# Designing a minibinder against D-cysteine desulfhydrase

A phenylalanine sits on a strand of D-cysteine desulfhydrase, our target, where a strand of the starting 82-residue minibinder lies alongside it. The structures and binding effects that follow all come from computed models, not from measurements.

Target sequence: MTDEALDLSRLQPALPSPLQPAEDERFARHGVTLLLKRDDLIHPDLPGNKWRKLAPNLRAAAGRTVLTFGGAYSNHLRATAAAGRLLGFPTVGVVRGDELAGRPLNPSLARCAADGMRLHFVDRPTYRAKASPDVLDGLLSLFGECLVIPEGGSNALAAQGCTELGRELRGRTGTVAVACGTGGTLAGLAAGLGDGQRALGVPVLRGGFLGAAVEDLQREAFGAPGGRWSLDERFHFGGYARTTPELHAFADDFEDRHGLPVERLYVAKLLYGLTVLAGEGAFAPGSTVTAVVTGRPEPEPS

Starting binder: MTARELRAYLRRPPSALPLRRSPRDLAAVVVLPVNRRGPASFVARFRGGHVISQLFPNRRKARRAARRFVRQVRREIRREAR

Backbone model:
Amino acid sequence: MTDEALDLSRLQPALPSPLQPAEDERFARHGVTLLLKRDDLIHPDLPGNKWRKLAPNLRAAAGRTVLTFGGAYSNHLRATAAAGRLLGFPTVGVVRGDELAGRPLNPSLARCAADGMRLHFVDRPTYRAKASPDVLDGLLSLFGECLVIPEGGSNALAAQGCTELGRELRGRTGTVAVACGTGGTLAGLAAGLGDGQRALGVPVLRGGFLGAAVEDLQREAFGAPGGRWSLDERFHFGGYARTTPELHAFADDFEDRHGLPVERLYVAKLLYGLTVLAGEGAFAPGSTVTAVVTGRPEPEPS
Amino acid sequence: MTARELRAYLRRPPSALPLRRSPRDLAAVVVLPVNRRGPASFVARFRGGHVISQLFPNRRKARRAARRFVRQVRREIRREAR
Repeated sequence: MTDEALDLSRLQPALPSPLQPAEDERFARHGVTLLLKRDDLIHPDLPGNKWRKLAPNLRAAAGRTVLTFGGAYSNHLRATAAAGRLLGFPTVGVVRGDELAGRPLNPSLARCAADGMRLHFVDRPTYRAKASPDVLDGLLSLFGECLVIPEGGSNALAAQGCTELGRELRGRTGTVAVACGTGGTLAGLAAGLGDGQRALGVPVLRGGFLGAAVEDLQREAFGAPGGRWSLDERFHFGGYARTTPELHAFADDFEDRHGLPVERLYVAKLLYGLTVLAGEGAFAPGSTVTAVVTGRPEPEPS
Repeated sequence: MTARELRAYLRRPPSALPLRRSPRDLAAVVVLPVNRRGPASFVARFRGGHVISQLFPNRRKARRAARRFVRQVRREIRREAR
């Protein structure tokens, strides 16, 4: 397989993603214009900004097997599996939880399998050691030569892919905000923005480690710190996958006002945080703030 | 199916598969070691194209688990026949 890199243009991504106003009194009363960057619309099978994170990795894979990691409901695993089906390369999902191997697949893993992903189940101690040479060598012994993508897809290549998000927004807005899991989107976004712009990360995880992770990703991807960015860690609502009735009520109201489905684990937290920040005067009157919509609500599992 | 044949199968390009695998489609269960004395996996291949595998600390545990997996599939087939 020395011929050509995979031709991702065959998937017809909607790039640049749409940038649309969201007229909302909670921002307007403070002189702030809210815009929505619709990364959720780039490609239906690579939901959210998974396109931006995966595209450089898929080019580097050049038709080799892509091996990656996730839990039982990983959006990253589903996006990787879909890319493999659509572009014709093998995929392996290393799944946390060896107890799952003997059970009927949940809807998320069933989708991965239906897209042709090989599901490899490991126990939790082995999963925690997934970066070790011993675990990686064993995986490559079974599945052959692979491009290995870390859990969540956040590596240097993913950060490089997300610079295009920043480039699309140059000259359009003062602050660009994104909800953060593993930090790859923020790392690239900030590096791609222009002078006078800044990126704001809203972590959805507890723990305070994200700043160092973003710095490390930028160093690996760009050789240096990239762009102006900061984090506001107040809006994780108890951590990954946790929500509150207040958050859901906010999201319901936003959906009613704007006719936009609001993803509850990332986008709702981001929008909630921006609303609070606008009320605190964090954005100068007359300024524009862009929220990156990185995903849509998933259909409820049956 | 030999270990070599299974490894070659795992590298084939995917096609769309049924959302759920049929237990009647179980085509092979192979135990593959990582190295001579280390961890081992069983790998189950279904005629529809689904592949499930699981890692174990050694070959003996992988073989035991593979037998258990086959028994469970056979029970599922009997249940569906009712």

That phenylalanine is target F121. Binder residues 51 to 55 pair with the target strand around it, while the binder's first helix reaches target S141 to F143. Each candidate is compared with the working design, the best one so far.

## The first helix and its loop

Q: Would you call L10V/F42T a gain or a loss for binding?

A: Seemingly a large loss, as predicted. Binder L10, in the first helix, rests against target L142 and F143, while F42, in the second strand, has no steady target contact. The candidate finds no reliable pose. Valine shortens a hydrophobic contact and threonine may remove support within the binder's fold, but we cannot separate the two.

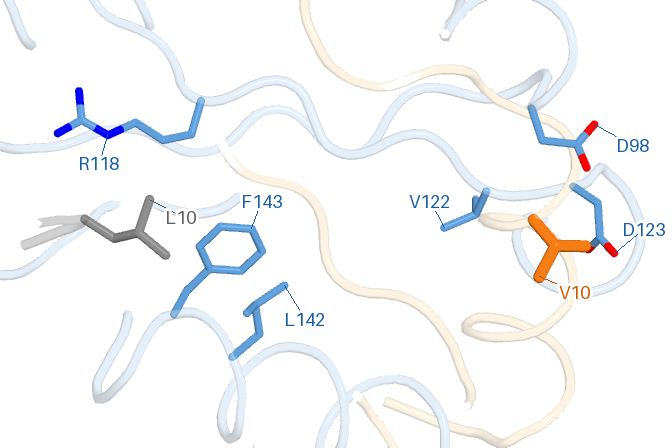
L10V on the earlier pose near target R118, L142 and F143, with the old side chain gray, the new one orange and target residues blue. In every panel, a dashed line is a polar contact in that particular model; some don't hold up in repeat predictions, and the text doesn't count them.

Q: R11S/L17I/S53P would impair recognition of the target. True?

A: True, predicted recognition is severely impaired, and the binding position becomes uncertain. Binder R11 only grazes target P90 and F143, and L17, in the loop, lies against A114 and forms a backbone hydrogen bond with it. Binder S53 pairs with the backbones of target L119 and F121 and hydrogen-bonds to H120. Proline has no backbone NH to donate, making S53P a plausible culprit.

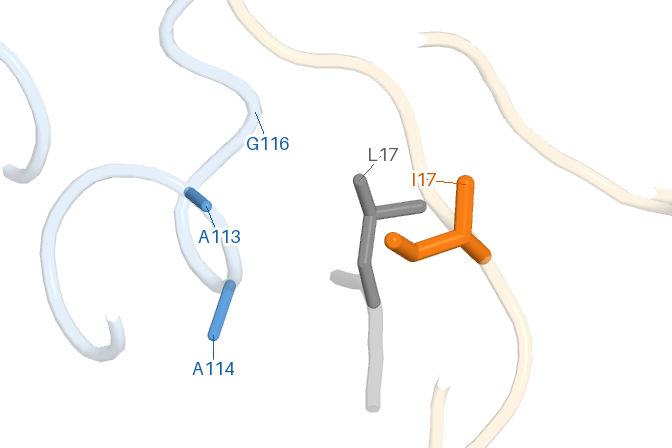
L17I laid onto the earlier pose, with target A113, A114 and G116.

## The pairing strand and its surroundings

Q: How would you characterise the impact of R12P/L55V on the bound state?

A: The modelled bound state is greatly destabilised, with no dependable arrangement emerging. The backbone of binder loop residue R12 hydrogen-bonds to target R118, and L55 pairs with F121 while its side chain meets V122. Proline may constrain the loop awkwardly, and valine may reach less well than leucine.

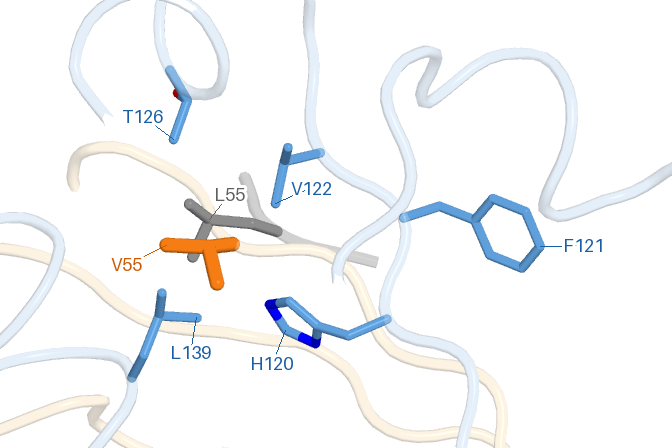
L55V beside target H120, F121 and V122.

Q: Is the interaction likely to be reinforced by I52R/Q54R?

A: No, it is predicted to be badly undermined. Binder I52 nestles against target L105, L119 and F121. Q54 contacts target D98, A101 and F121 and hydrogen-bonds to the D98 backbone. The model cannot place the candidate convincingly, perhaps because two long, charged side chains suit this largely hydrophobic patch poorly.

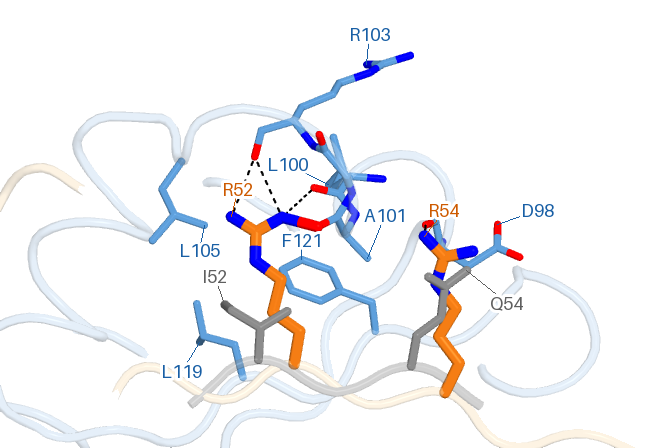
I52R/Q54R among target D98, A101, L105, L119 and F121.

Q: Would L10K/P18Y/F69I hurt the binder's grip?

A: Yes, the expected grip is far weaker, and no clear pose remains. Lysine puts a charge where binder L10 meets hydrophobic target L142 and F143, a likely cost. Binder P18 in the loop and F69 in the second helix only brush target A114 and A101, respectively, though either could help shape the binder.

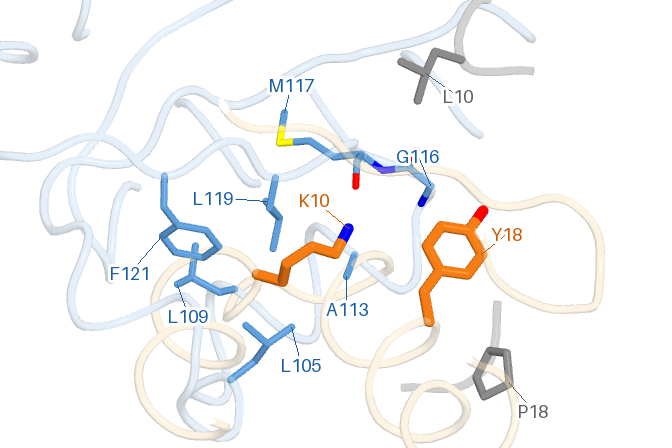
L10K/P18Y laid onto the earlier pose, with target L105, A113, G116 and F121.

Q: Frankly, is S22R/Q54A bad news for binding?

A: No, good news: predicted binding rises. Binder loop position 22 has no steady target contact before or after. Alanine at 54 gives up glutamine's contacts with target D98 and A101, including the hydrogen bond, but still touches F121. A small side chain may let the strands settle together more easily, although S22R could contribute indirectly. Both replacements enter the working design.

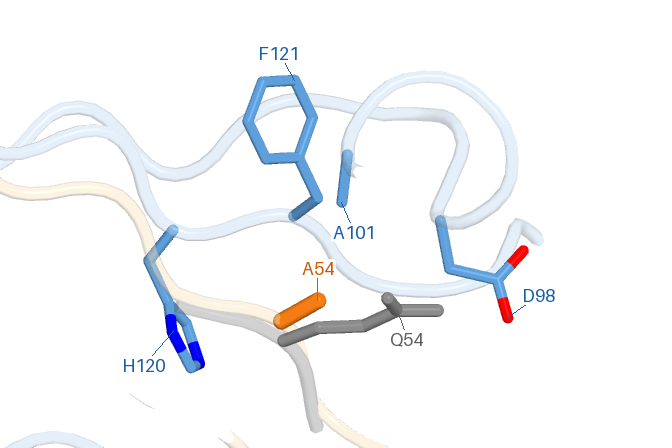
Q54A beside target D98, A101, H120 and F121.

## The helix and loops flanking the strand

Q: In your view, is L10V/L19G/N35G a gain or a loss?

A: Seemingly a gain, by prediction. Binder V10 keeps what L10 has in the working design: a backbone hydrogen bond to target R118 and contact with F143. In the binder's loops, G19 gives up leucine's contact with target A110, and G35 skims S141 where asparagine had no steady contact.

Nearby, binder R11 gains contact with target F143 and a hydrogen bond to the S141 backbone. Binder P18 takes over from P14 against target G116, and R12 loses its bond to R118. The glycines may let the loops rearrange. All three replacements carry forward, so the earlier loss with L10V evidently depended on F42T or the surrounding sequence.

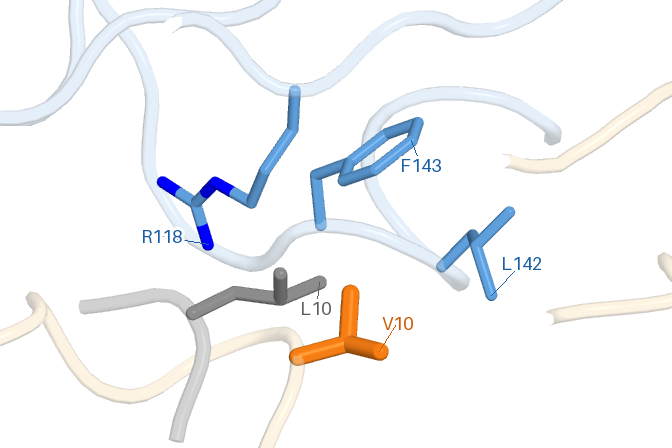
L10V beside target R118, L142 and F143.

Q: R7K/L17F would impair recognition. True or false?

A: True, computed recognition falls sharply, leaving no trustworthy pose. Binder R7 hydrogen-bonds to the target S141 backbone, and L17 now leans on R85. Lysine keeps the charge but lacks arginine's reach and broad hydrogen-bonding group, while phenylalanine may crowd the loop.

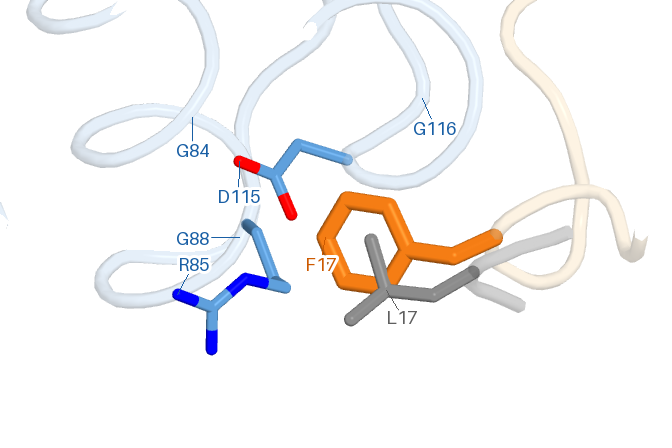
L17F near target R85, D115 and G116.

## The binder's sheet

Q: What impact does P39G/S41H/H50Q have on the bound state?

A: The predicted bound state is strongly destabilised. Binder loop position 39 has no steady target contact either way. In the second strand, S41 barely reaches target H120 and L142, whereas H41 presses on L142. Binder Q50 meets target A113 just as H50 does. These contacts do not explain the loss.

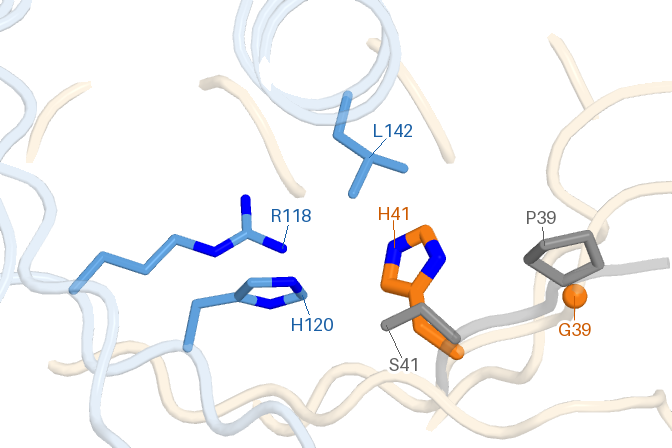
S41H and P39G, with target R118, H120 and L142.

Q: Is H50R/L55K/E76R likely to reinforce the interaction?

A: No, the model expects it to be heavily undermined and offers no firm placement. Binder H50 and L55 sit at opposite ends of the pairing strand, against target A113 and V122, and E76 in the second helix grazes P104. All three replacements add positive charge, which those nonpolar partners probably accommodate poorly.

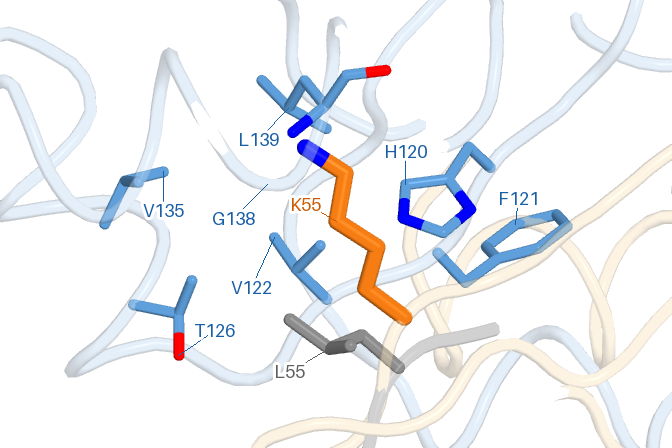
L55K laid onto the earlier pose, near target F121, V122 and L139.

Q: Would S53F/L55V hurt the binder's hold on the target?

A: Yes, predicted binding weakens drastically, and the pose is uncertain. Phenylalanine removes binder S53's hydroxyl, the likely partner of target H120, and adds bulk in the middle of the pairing. Valine again shortens the side chain facing target V122. Both L55V candidates lose, but neither tests it alone.

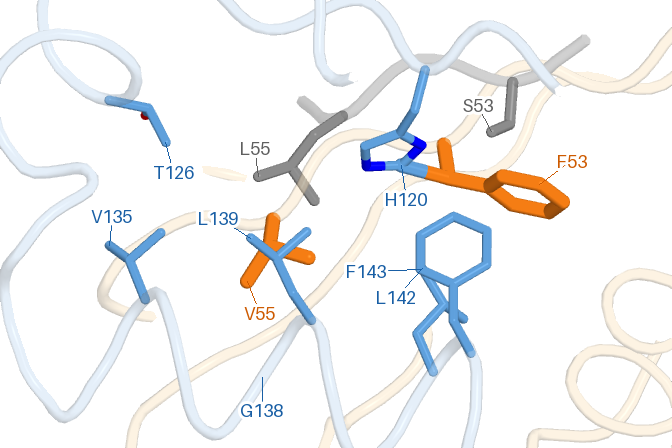
S53F/L55V near target H120, L139, L142 and F143.

## The helices and their neighbours

Q: Plainly put, is R11T/E76R bad news?

A: Yes, expected binding suffers greatly, with no convincing pose. Binder R11 now hydrogen-bonds to the target S141 backbone and lies along F143 and G144, a span threonine is probably too short to cover. E76R also reverses a charge near target P104, so the blame may be shared.

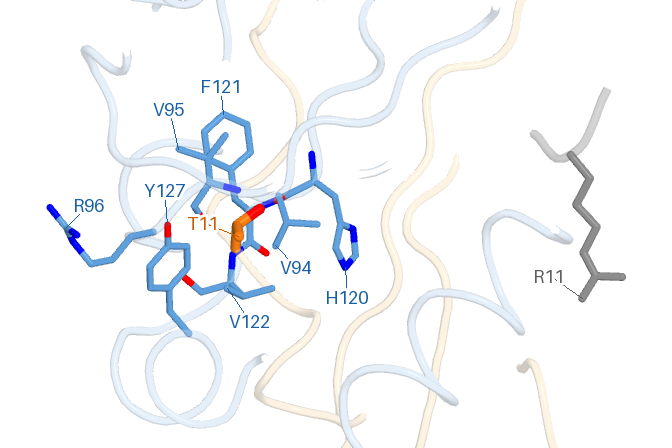
R11T laid onto the earlier pose, with target R96, H120, F121 and V122.

Q: Would you judge R7Q/V10T/L32F a gain or a loss?

A: Seemingly a heavy loss in the prediction, which settles on no reliable pose. Glutamine removes the charge from binder R7, which bonds to the target S141 backbone. Threonine matches V10 in shape but brings a hydroxyl toward target F143. Binder L32, in the first strand, only brushes target L142, and a ring there might disturb local packing.

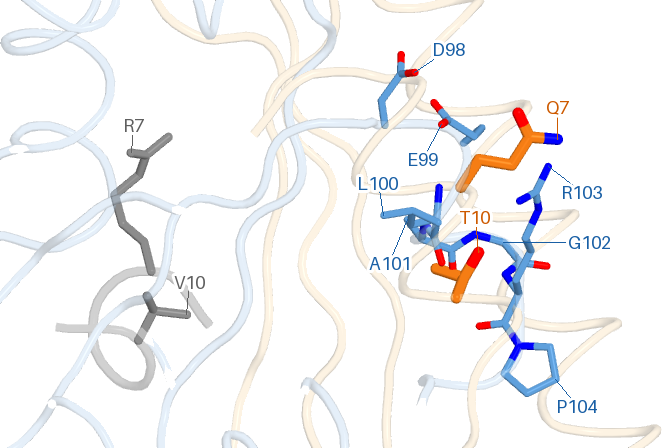
R7Q/V10T laid onto the earlier pose, with target D98, A101, G102 and P104.

Q: A54Y/F69M would impair recognition of the target. True?

A: True, modelled recognition is much poorer, and the binder has no assured position. Binder A54 sits against target F121, where tyrosine may be too bulky. That reading fits the earlier loss with arginine and gain with alanine. However, binder F69, which grazes target A101, may also support the fold.

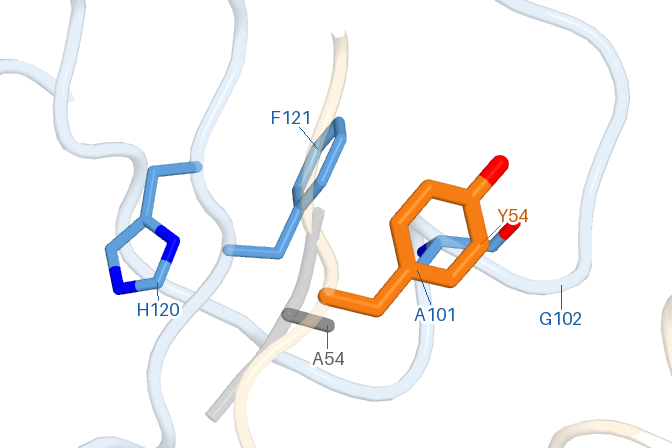
A54Y beside target A101, G102, H120 and F121.

## What this target wants

The best design carries L10V/L19G/S22R/N35G/Q54A. It is predicted to bind far better than the start, and its interface is modelled with confidence.

Final binder: MTARELRAYVRRPPSALPGRRRPRDLAAVVVLPVGRRGPASFVARFRGGHVISALFPNRRKARRAARRFVRQVRREIRREAR

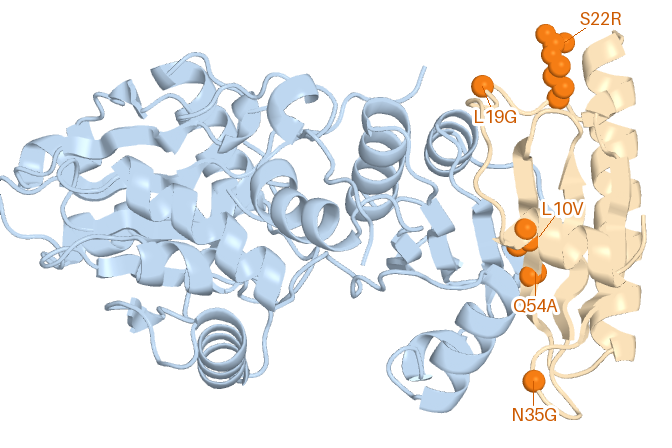
The final complex, with the target pale blue, the binder pale orange and side chains that differ from the start as orange spheres.

The predictions favor an intact strand pairing between binder V51, S53 and L55 and target L119 to F121. Along it, they favor hydrophobic I52 and small A54 against target F121, small polar S53 by H120, and leucine at 55 against V122.

In the binder's first helix, they favor arginines at 7 and 11, both bonding to the target S141 backbone, and nonpolar V10 against F143. Binder L17 against target R85, F42 against A101 and H50 against A113 help complete the interface.

The predictions argue against proline in the pairing strand, bulk at binder positions 53 and 54, and new charges facing hydrophobic target patches. Because every candidate combines replacements, each of these preferences remains an inference.